The site on this nucleotidyltransferase, from an unclassified member of the Desulfobacteraceae, posed a mixed chemical problem. Helical leucines and glycines lay beside aromatic strand residues, with charged side chains and polar loops around them. An antibody Fv had to cover the nonpolar surface while finding partners for the polar groups it buried.

Target sequence: MKRFLQKNREKILQLAYKHGASDVRVFDNPNPDHQNQIGFLVNLDQGRTLLDQGGLLMDLQELLNCEVYVFTEKGLKDDYRKRILKQAVVL

Starting Fv: VH: QVQLQESGPGLVKPSETLSLTCTVSGGSISGGNYFWGWIRQPPGKGLEWIGSINYRGTTLYNPSLKSRVTISVDTSKNQFSLKMNSMTAADTAVYYCAREDEYYDEDDGQEYIGFFAYWGQGTLVTVSS VL: QSALTQPPSVSGAPGQRVAISCTGSSANIGFGMNVHWYQQLPRTAPKLLIYGDNKRPSGVPDRFSGSQSGTSASLVITGLQPEDEADYFCQSLDARTWSQVFGTGTKVTVL

The predicted pose of the binder on its target:
């Protein structure tokens, strides 16, 4: 799993850059009821929005061939933000 | 205030392509971080999101419709459009265009996204066999 | 993708309280995605009523309130008035598909 992410690290960062996303972090178990999934926490450049976030999600799903979740800190509710920030690791 | 108006044919034959245009007035498609969406409602039934586009042309589509839907934007005309191929009777619905908004609340420090703040009046599209 | 589940109808007398439930999944409401609500008067377009679970746009009376817990959300109307007779829809973003998902709709009848 982590080796798989490191193998694709440069491609992941290029897709993030394409969509105006930076400071890419990863976290496990975005949805505890599902398996084979990867969570991404990003910062979006000023002027980037929900569609850029969704575009990144779709590009990452195509690249990685698994369920992908993409979030920003400001877009998460307090309880989920605390949980995700505690476990998220810089890519 | 921003206003949206759908235009296009009210009658489409089965297997043909629907083409609708939404004209935006009282604001600019390129003037903010807004998304421009298409939502439909079969008569007497609920709402179904078709897809959204921003001024840069980035799109997202409902996965169940993606294979036959194209949304495009023309910022010079302040318009965005829906093309839906292979229409059937099940596609008979009122079609709405809407602006999807984003709001940052300084008091709680949270960003709220994904809500449709302004809607067009809707246009009925009938697919007649 | 699954619609968010709402009761088909609820009713109340003028002045009373009604509540409309909206039940989703762990990928939308249960994941913490915001819930938005729309009022649709007969033969009109939907109108934004609540956004971000519990926030009211300008011009929406404070007798409308929203809340969220677990995989469900609720819209409450207090002081029910005849003009509140309409269809009400919830909506949330699905974090797995990045799709906008609407509820099945609830007709509110004022008796």
């Amino acid at each position: 799993m982590k080796r798989f992410l490191q193998k694709n690290r440069e491609k992941i960062l290029q897709l993030a850059y394409k969509h105006g996303a930076s400071d890419v972090r990863v976290f496990d178990n975005p949805n505890p009821d599902h398996q084979n999934q990867i969570g991404f926490l990003v910062n979006l450049d000023q002027g980037r929005t929900l569609l850029d976030q969704g575009g990144l999600l779709m590009d990452l799903q195509e690249l990685l061939n698994c369920e992908v979740y993409v979030f920003t800190e400001k877009g998460l509710k307090d309880d989920y933000r605390k949980r995700i920030l505690k476990q998220a690791v810089v890519l | 205030q921003v206003q949206l108006q759908e235009s296009g044919p009210g009658l489409v034959k089965p297997s043909e392509t629907l083409s609708l245009t939404c004209t935006v007035s009282g604001g600019s498609i390129s003037g903010g971080n807004y998304f421009w969406g298409w939502i439909r409602q079969p008569p007497g039934k609920g709402l179904e999101w078709i897809g959204s586009i921003n001024y840069r042309g980035t799109t997202l589509y409902n996965p169940s419709l993606k294979s036959r839907v194209t949304i495009s934007v023309d910022t010079s005309k302040n318009q965005f459009s829906l093309k839906m191929n292979s229409m059937t009777a099940a596609d008979t619905a009122v079609y709405y265009c809407a602006r999807e908004d984003e709001y940052y609340d300084e008091d709680d420090g949270q960003e709220y996204i994904g809500f449709f703040a302004y809607w067009g009046q809707g246009t009925l599209v009938t697919v007649s066999s | 993708q699954s619609a968010l589940t709402q009761p088909p109808s609820v009713s109340g007398a003028p002045g009373q309280r009604v509540a409309i439930s909206c039940t989703g999944s762990s990928a939308n409401i249960g994941f913490g995605m915001n819930v938005h609500w729309y009022q649709q008067l007969p033969r009109t377009a939907p109108k934004l009523l609540i956004y971000g679970d519990n926030k009211r746009p300008s011009g929406v009376p404070d007798r409308f309130s929203g809340s969220q817990s677990g995989t469900s959300a609720s819209l409450v109307i207090t002081g029910l008035q005849p003009e509140d007779e309409a269809d009400y829809f919830c909506q949330s973003l699905d974090a797995r598909t990045w799709s906008q998902v609407f509820g099945t709709g609830t007709k509110v009848t004022v008796l």

Every structure here, and every gain, loss or tie, was a computational estimate rather than a measurement. Numbering ran sequentially along each chain and followed no antibody scheme. The starting design was the first running best.

The variant with heavy-chain N54V/G114F and light-chain F31Y/R96Y looked like a far worse predicted binder than the running best. Heavy-chain N54 and G114 had lain by target L51 and L50, while light-chain F31 and R96 had flanked target Y69. The variant could not be placed reliably, so crowding by the new rings was only a guess.

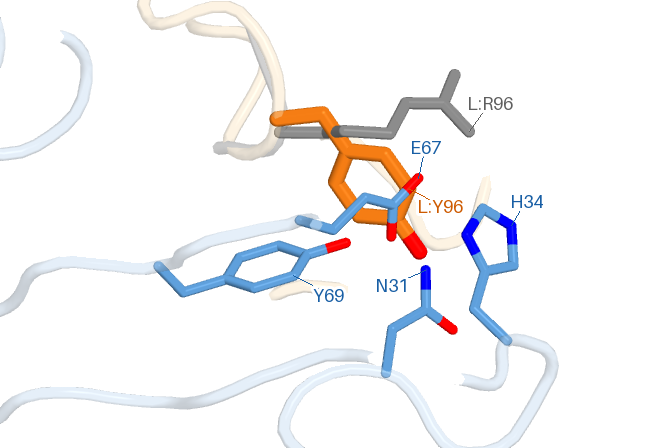
Light-chain R96Y laid onto the earlier pose near target H34, E67 and Y69, with the old side chain gray, the new one orange and target residues blue. Only one of the repeated predictions is pictured each time, with dashes for its possible hydrogen bonds; only those that persist from model to model count as bonds in the text.

For heavy-chain I53L/L60I with light-chain F31Y/G32Q, the interface was predicted to bind worse. The heavy-chain swaps preserved their contacts. In CDR-L1, Q32 settled against target K77 and Y80, but Y31 lost target P30 and N31, and the backbone hydrogen bond from light-chain G30 to target Y80 disappeared. The added bulk may have shifted the loop.

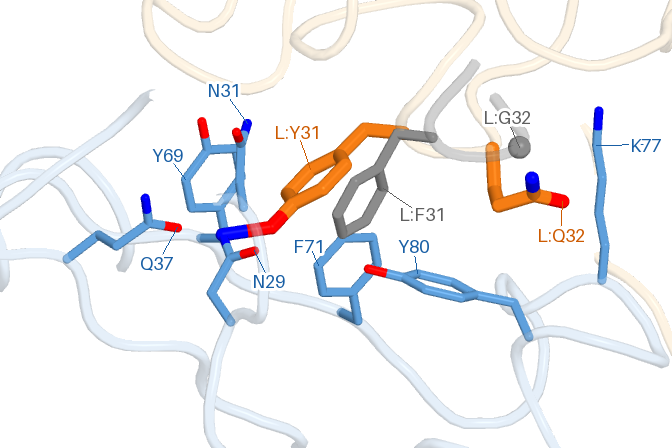
Light-chain F31Y/G32Q with target N31, Y69, F71, K77 and Y80.

Heavy-chain L60M with light-chain G30M was logged as a predicted tie with the running best. Methionine, flexible and nonpolar, covered target L51, G54 and M58 as leucine had. Light-chain M30 lost the bond to target Y80, while the backbone of light-chain M33 gained one to target K77, possibly in compensation.

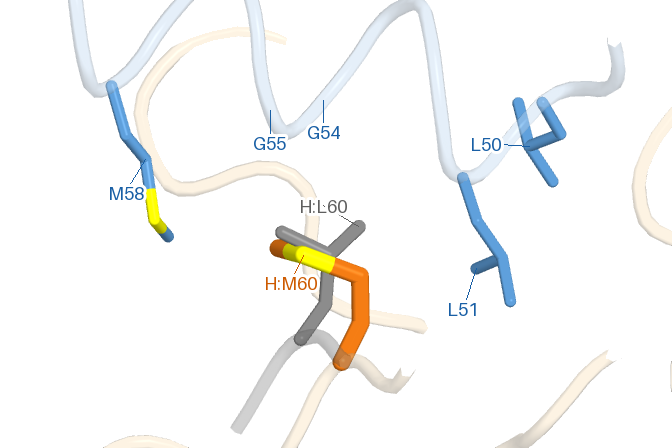
Heavy-chain L60M with target L51, G54 and M58.

The light-chain R96P/T97G variant came out as a weaker predicted binder. In CDR-L3, P96 kept target E67 and Y69 but no longer reached H34, and heavy-chain L60 lost target M58. A rigid proline beside a flexible glycine could have altered the loop's preferred shape.

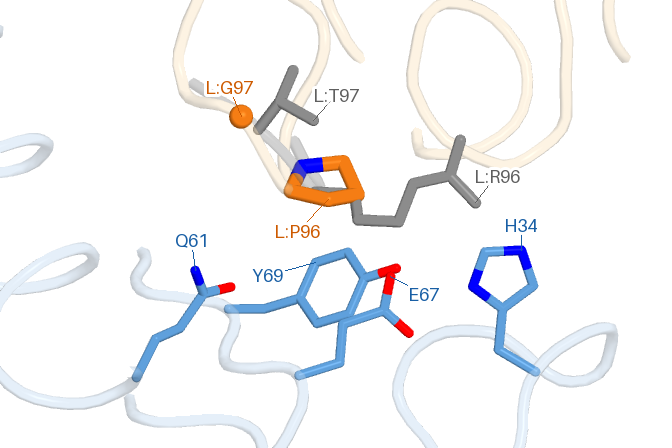
Light-chain R96P/T97G with target H34, Q61, E67 and Y69.

With light-chain D53A/T97S, computed binding was worse. D53 in CDR-L2 had formed a salt bridge with target K77, whereas T97 had only grazed target M58. The model left the new arrangement uncertain, but removal of the carboxylate was the likelier cost.

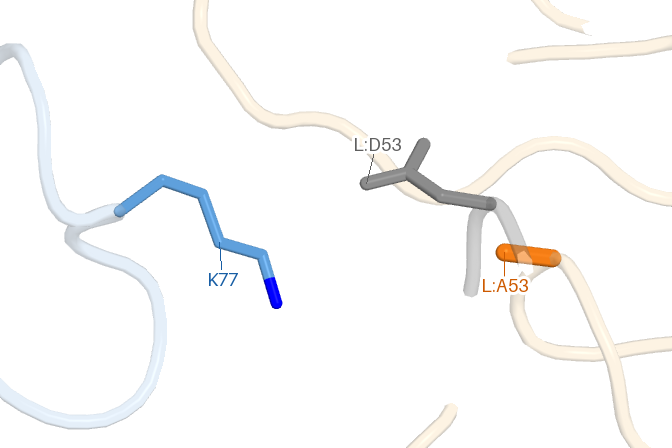
Light-chain D53A with target K77.

Light-chain S26N/R96I registered as roughly equivalent to the running best in the prediction. The hydrogen bond at position 26 moved from target N31 to D33. I96 kept target E67 and Y69 and gave up H34, suggesting that neither that contact nor a positive charge here was essential.

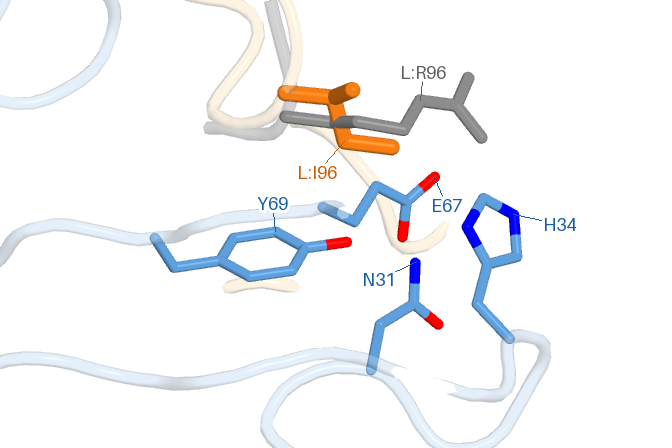
Light-chain R96I with target H34, E67 and Y69.

The variant combining heavy-chain E111D/I113L and light-chain G32E/N34L looked worse in the model. In CDR-H3, E111 had rested against target K74 and shared a backbone hydrogen bond with it, and I113 had met target L50. Both light-chain positions had skirted target K77. No dependable pose emerged to separate the effects.

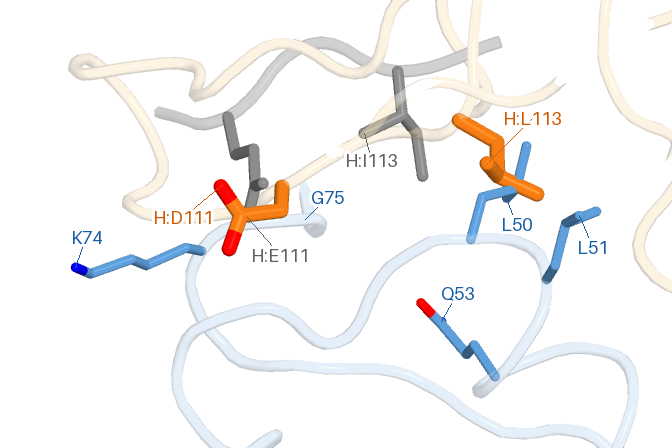
Heavy-chain E111D/I113L laid onto the earlier pose near target L50 and K74.

For heavy-chain N54F/E111L, the interface was expected to bind far worse. The mutations put a large ring beside target L51 and removed an acid beside target K74. Leucine could in principle keep the backbone bond, so lost charge or crowding seemed more plausible, though the pose was too uncertain to tell.

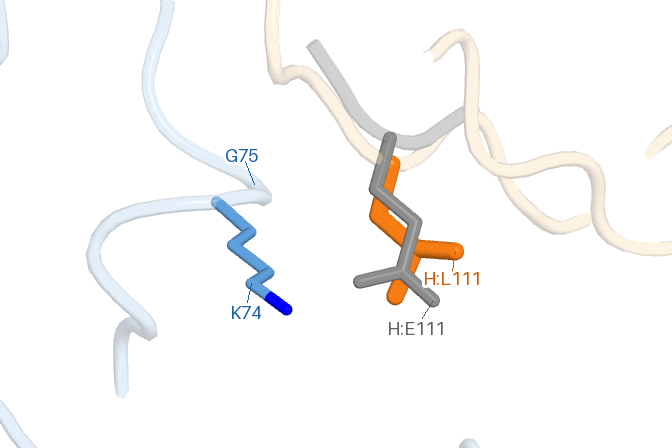
Heavy-chain E111L with target K74 and G75.

Light-chain S26G/N34D went down as far worse than the running best in predicted binding. Glycine removed the hydroxyl available for hydrogen bonding to target N31, and aspartate added an acid near target K77. The binding geometry was unresolved, and the earlier contacts did not explain so large a drop.

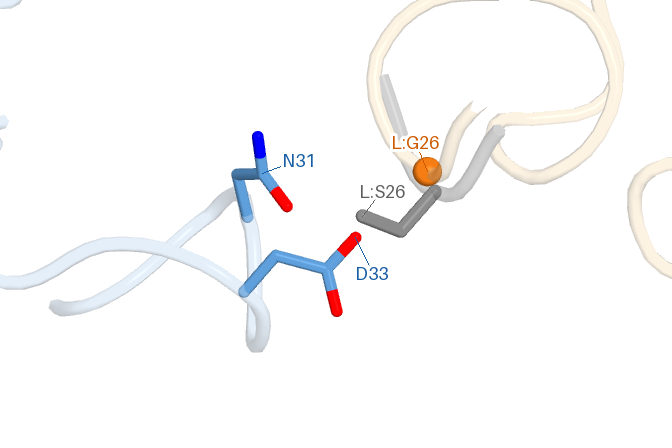
Light-chain S26G with target N31 and D33.

The variant with heavy-chain Q110D and light-chain W98V looked like a much poorer predicted binder. Heavy-chain Q110 had lain against target K77. Light-chain W98 had covered target L50, Q53, G54 and L57 and hydrogen-bonded to the L50 backbone. No trustworthy pose resulted, but valine offered neither the indole's breadth nor its NH donor.

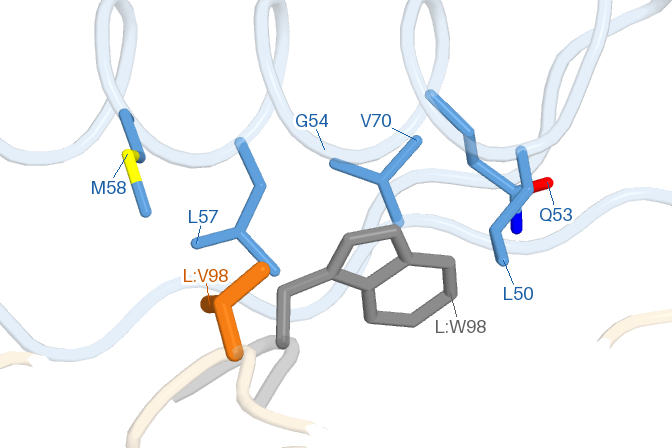
Light-chain W98V laid onto the earlier pose near target L50, Q53, G54 and L57.

For heavy-chain F35W/R56E/G114P with light-chain G30A, modelled binding was about unchanged. On the heavy chain, E56 removed a like-charge pairing with target R48, P114 contacted target L50, and E102 bonded to the L50 backbone, but W35 lost target T49. On the light chain, R96 gained a backbone bond to target Q61, while the bonds from position 30 to target Y80 and from framework Q68 to target K77 vanished. Gains and losses apparently cancelled.

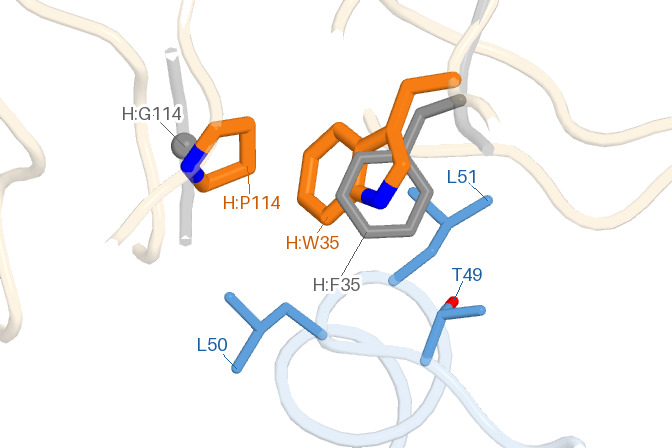
Heavy-chain F35W/G114P with target T49, L50 and L51.

Heavy-chain L60Y/E111L was logged with a large predicted loss against the running best. Tyrosine may have fitted poorly where leucine had met target L51, G54 and M58, although the complex was not modelled with confidence. E111L had now appeared in two large losses, which cast suspicion on removing the acid near target K74 without isolating it.

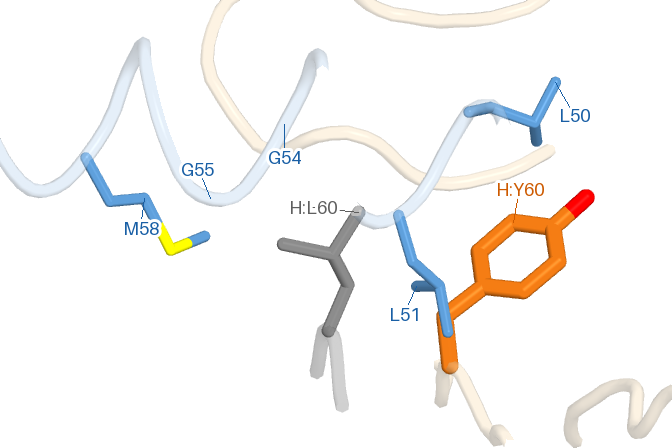
Heavy-chain L60Y with target L51, G54 and M58.

The variant with heavy-chain R56W and light-chain A27R appeared to be a worse predicted binder. Tryptophan removed the positive charge near target R48, but both mutations added bulk at the rim, the second beside target N31. With no reliable placement, the cause stayed open.

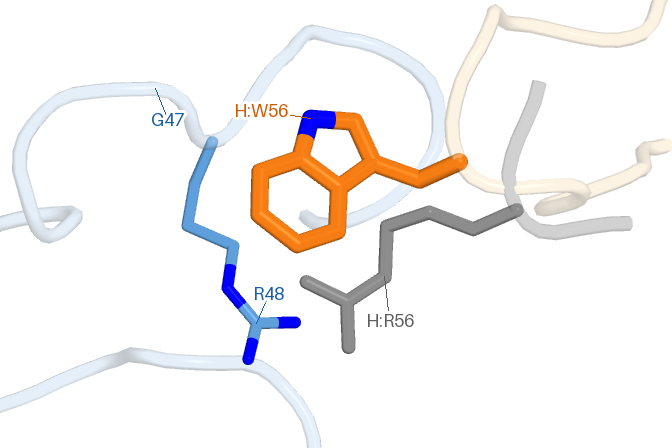
Heavy-chain R56W with target G47 and R48.

With heavy-chain E100A/Y104Q and light-chain A95R/W98S, the interface was computed to bind worse. Light-chain R95 kept target Y69 and F71 and added a bond to the V70 backbone, but light-chain S98 retained only target G54. Heavy-chain A100 left target L50, and both heavy-chain Y104's contact and E111's backbone bond with target K74 were lost. One new bond probably could not repay the removal of two aromatic side chains.

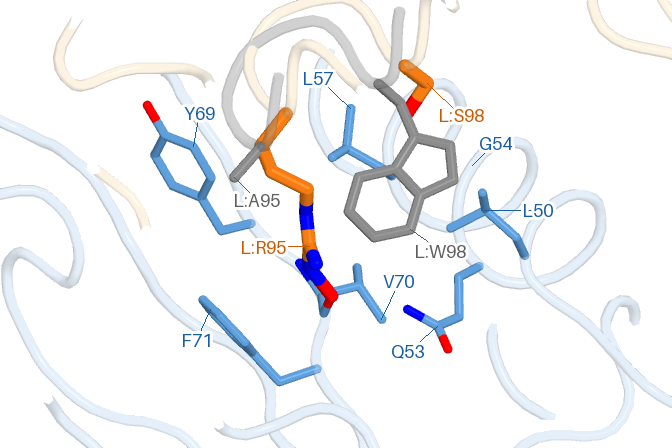
Light-chain A95R/W98S with target L50, G54, Y69, V70 and F71.

Light-chain F31V/R96K was entered as a predicted improvement and became the running best. K96 kept arginine's contacts with target H34, E67 and Y69, while V31 retained only target F71. Heavy-chain R56 no longer sat close to target R48, but heavy-chain L60 lost target G54 and heavy-chain Y104 lost target K74. Smaller side chains may have let the Fv settle more comfortably, though the contacts alone did not account for the gain.

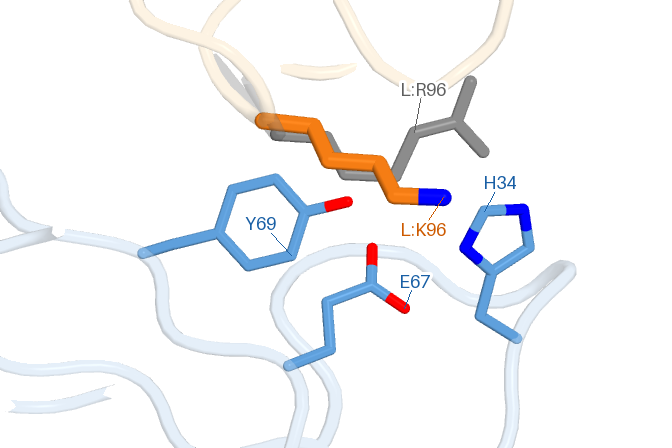
Light-chain R96K with target H34, E67 and Y69.

Built on that design, the variant with heavy-chain Q110H and light-chain W98F looked like a worse predicted binder. Where glutamine had made only glancing contacts, heavy-chain H110 hydrogen-bonded to target D78, R81 and the L76 backbone. Light-chain F98 covered the same residues as tryptophan but could not donate the bond to target L50. That loss may have outweighed the additions.

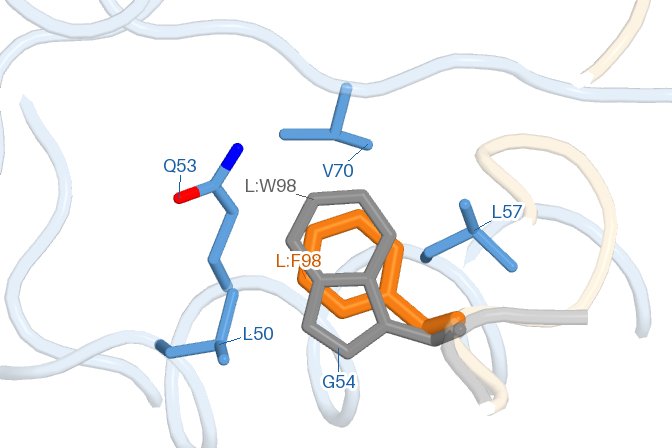
Light-chain W98F with target L50, Q53, G54 and L57.

For heavy-chain T59I with light-chain N34D, predicted binding fell below the running best. Heavy-chain I59 lost a faint contact with target L51. Light-chain D34 formed a salt bridge with target K77, while light-chain Q68 lost its bond to that lysine. Since light-chain D53 already paired with K77, a second acid may have added more desolvation cost and repulsion than attraction.

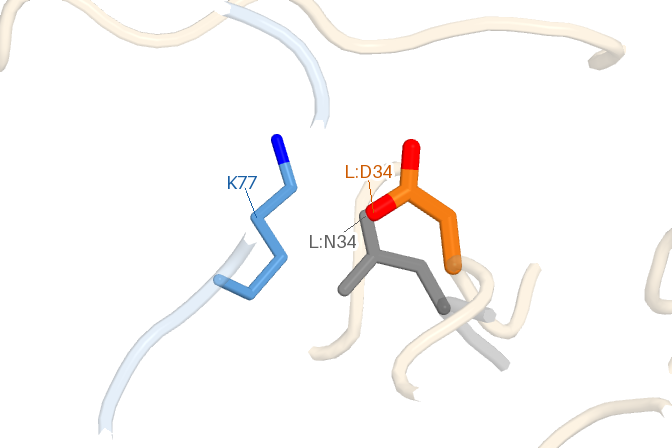
Light-chain N34D with target K77.

Heavy-chain F35N/N54H/G109D/Q110H was logged as far better in predicted binding and replaced the running best. In CDR-H3, D109 turned a marginal contact into salt bridges with target K74 and R81, plus a backbone bond to R81. Beside it, H110 bonded to the target backbone at K74 and L76. In CDR-H1, N35 traded phenylalanine's contact with target L50 for a hydrogen bond to T49, and N33 gained one to the target R48 backbone. Heavy-chain H54 only brushed the surface, and light-chain V31 and M33 left target F71. The new polar network plausibly drove the gain, but no single mutation could be credited, and Q110H had also appeared in a losing variant.

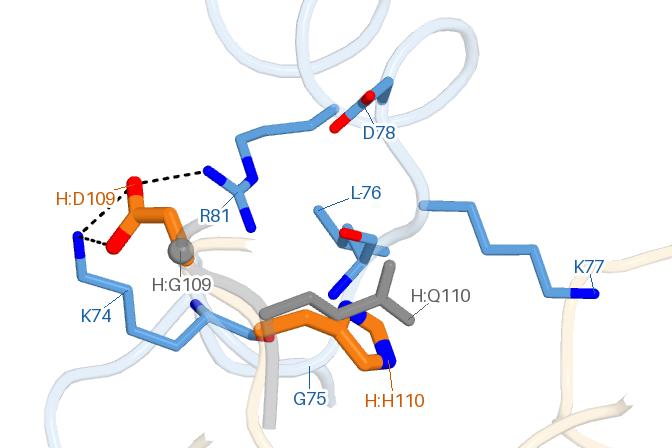
Heavy-chain G109D/Q110H with target K74, G75, L76, K77 and R81.

That variant was the best overall, carrying heavy-chain F35N/N54H/G109D/Q110H and light-chain F31V/R96K. Its interface was modelled with confidence, and it was predicted to bind far better than the start.

Final Fv: VH: QVQLQESGPGLVKPSETLSLTCTVSGGSISGGNYNWGWIRQPPGKGLEWIGSIHYRGTTLYNPSLKSRVTISVDTSKNQFSLKMNSMTAADTAVYYCAREDEYYDEDDDHEYIGFFAYWGQGTLVTVSS VL: QSALTQPPSVSGAPGQRVAISCTGSSANIGVGMNVHWYQQLPRTAPKLLIYGDNKRPSGVPDRFSGSQSGTSASLVITGLQPEDEADYFCQSLDAKTWSQVFGTGTKVTVL

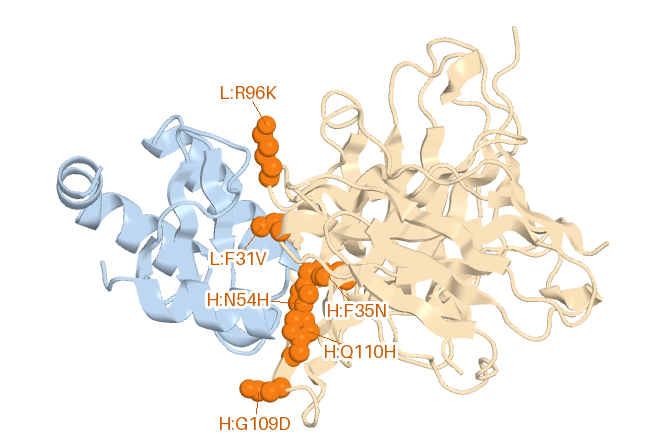
The final complex, with the target pale blue, the binder pale orange and side chains that differ from the start as orange spheres.

The predictions favored a nonpolar center with well-placed polar partners around it. On the target helix from L50 to M58, they favored light-chain W98, which supplied both a broad ring and a donor for the L50 backbone, alongside aliphatic side chains at heavy-chain 60 and 113. Target Y69 and F71 were covered by light-chain A95, with lysine at light-chain 96 beside target E67 and a compact valine at light-chain 31.

On the basic side, the favored design placed heavy-chain D109 between target K74 and R81, heavy-chain E111 beside K74, and light-chain D53 against K77. Small or moderate polar side chains completed the rim: heavy-chain H110 at the target K74–L76 backbone, heavy-chain N33 and N35 at target R48 and T49, and light-chain S26 at target N31 and D33.

The predictions argued against replacing light-chain W98, removing the acids at light-chain 53 or heavy-chain 111, adding another at light-chain 34, or putting tyrosine at light-chain 31 or heavy-chain 60. All of these were tested alongside other mutations, so each remained an inference.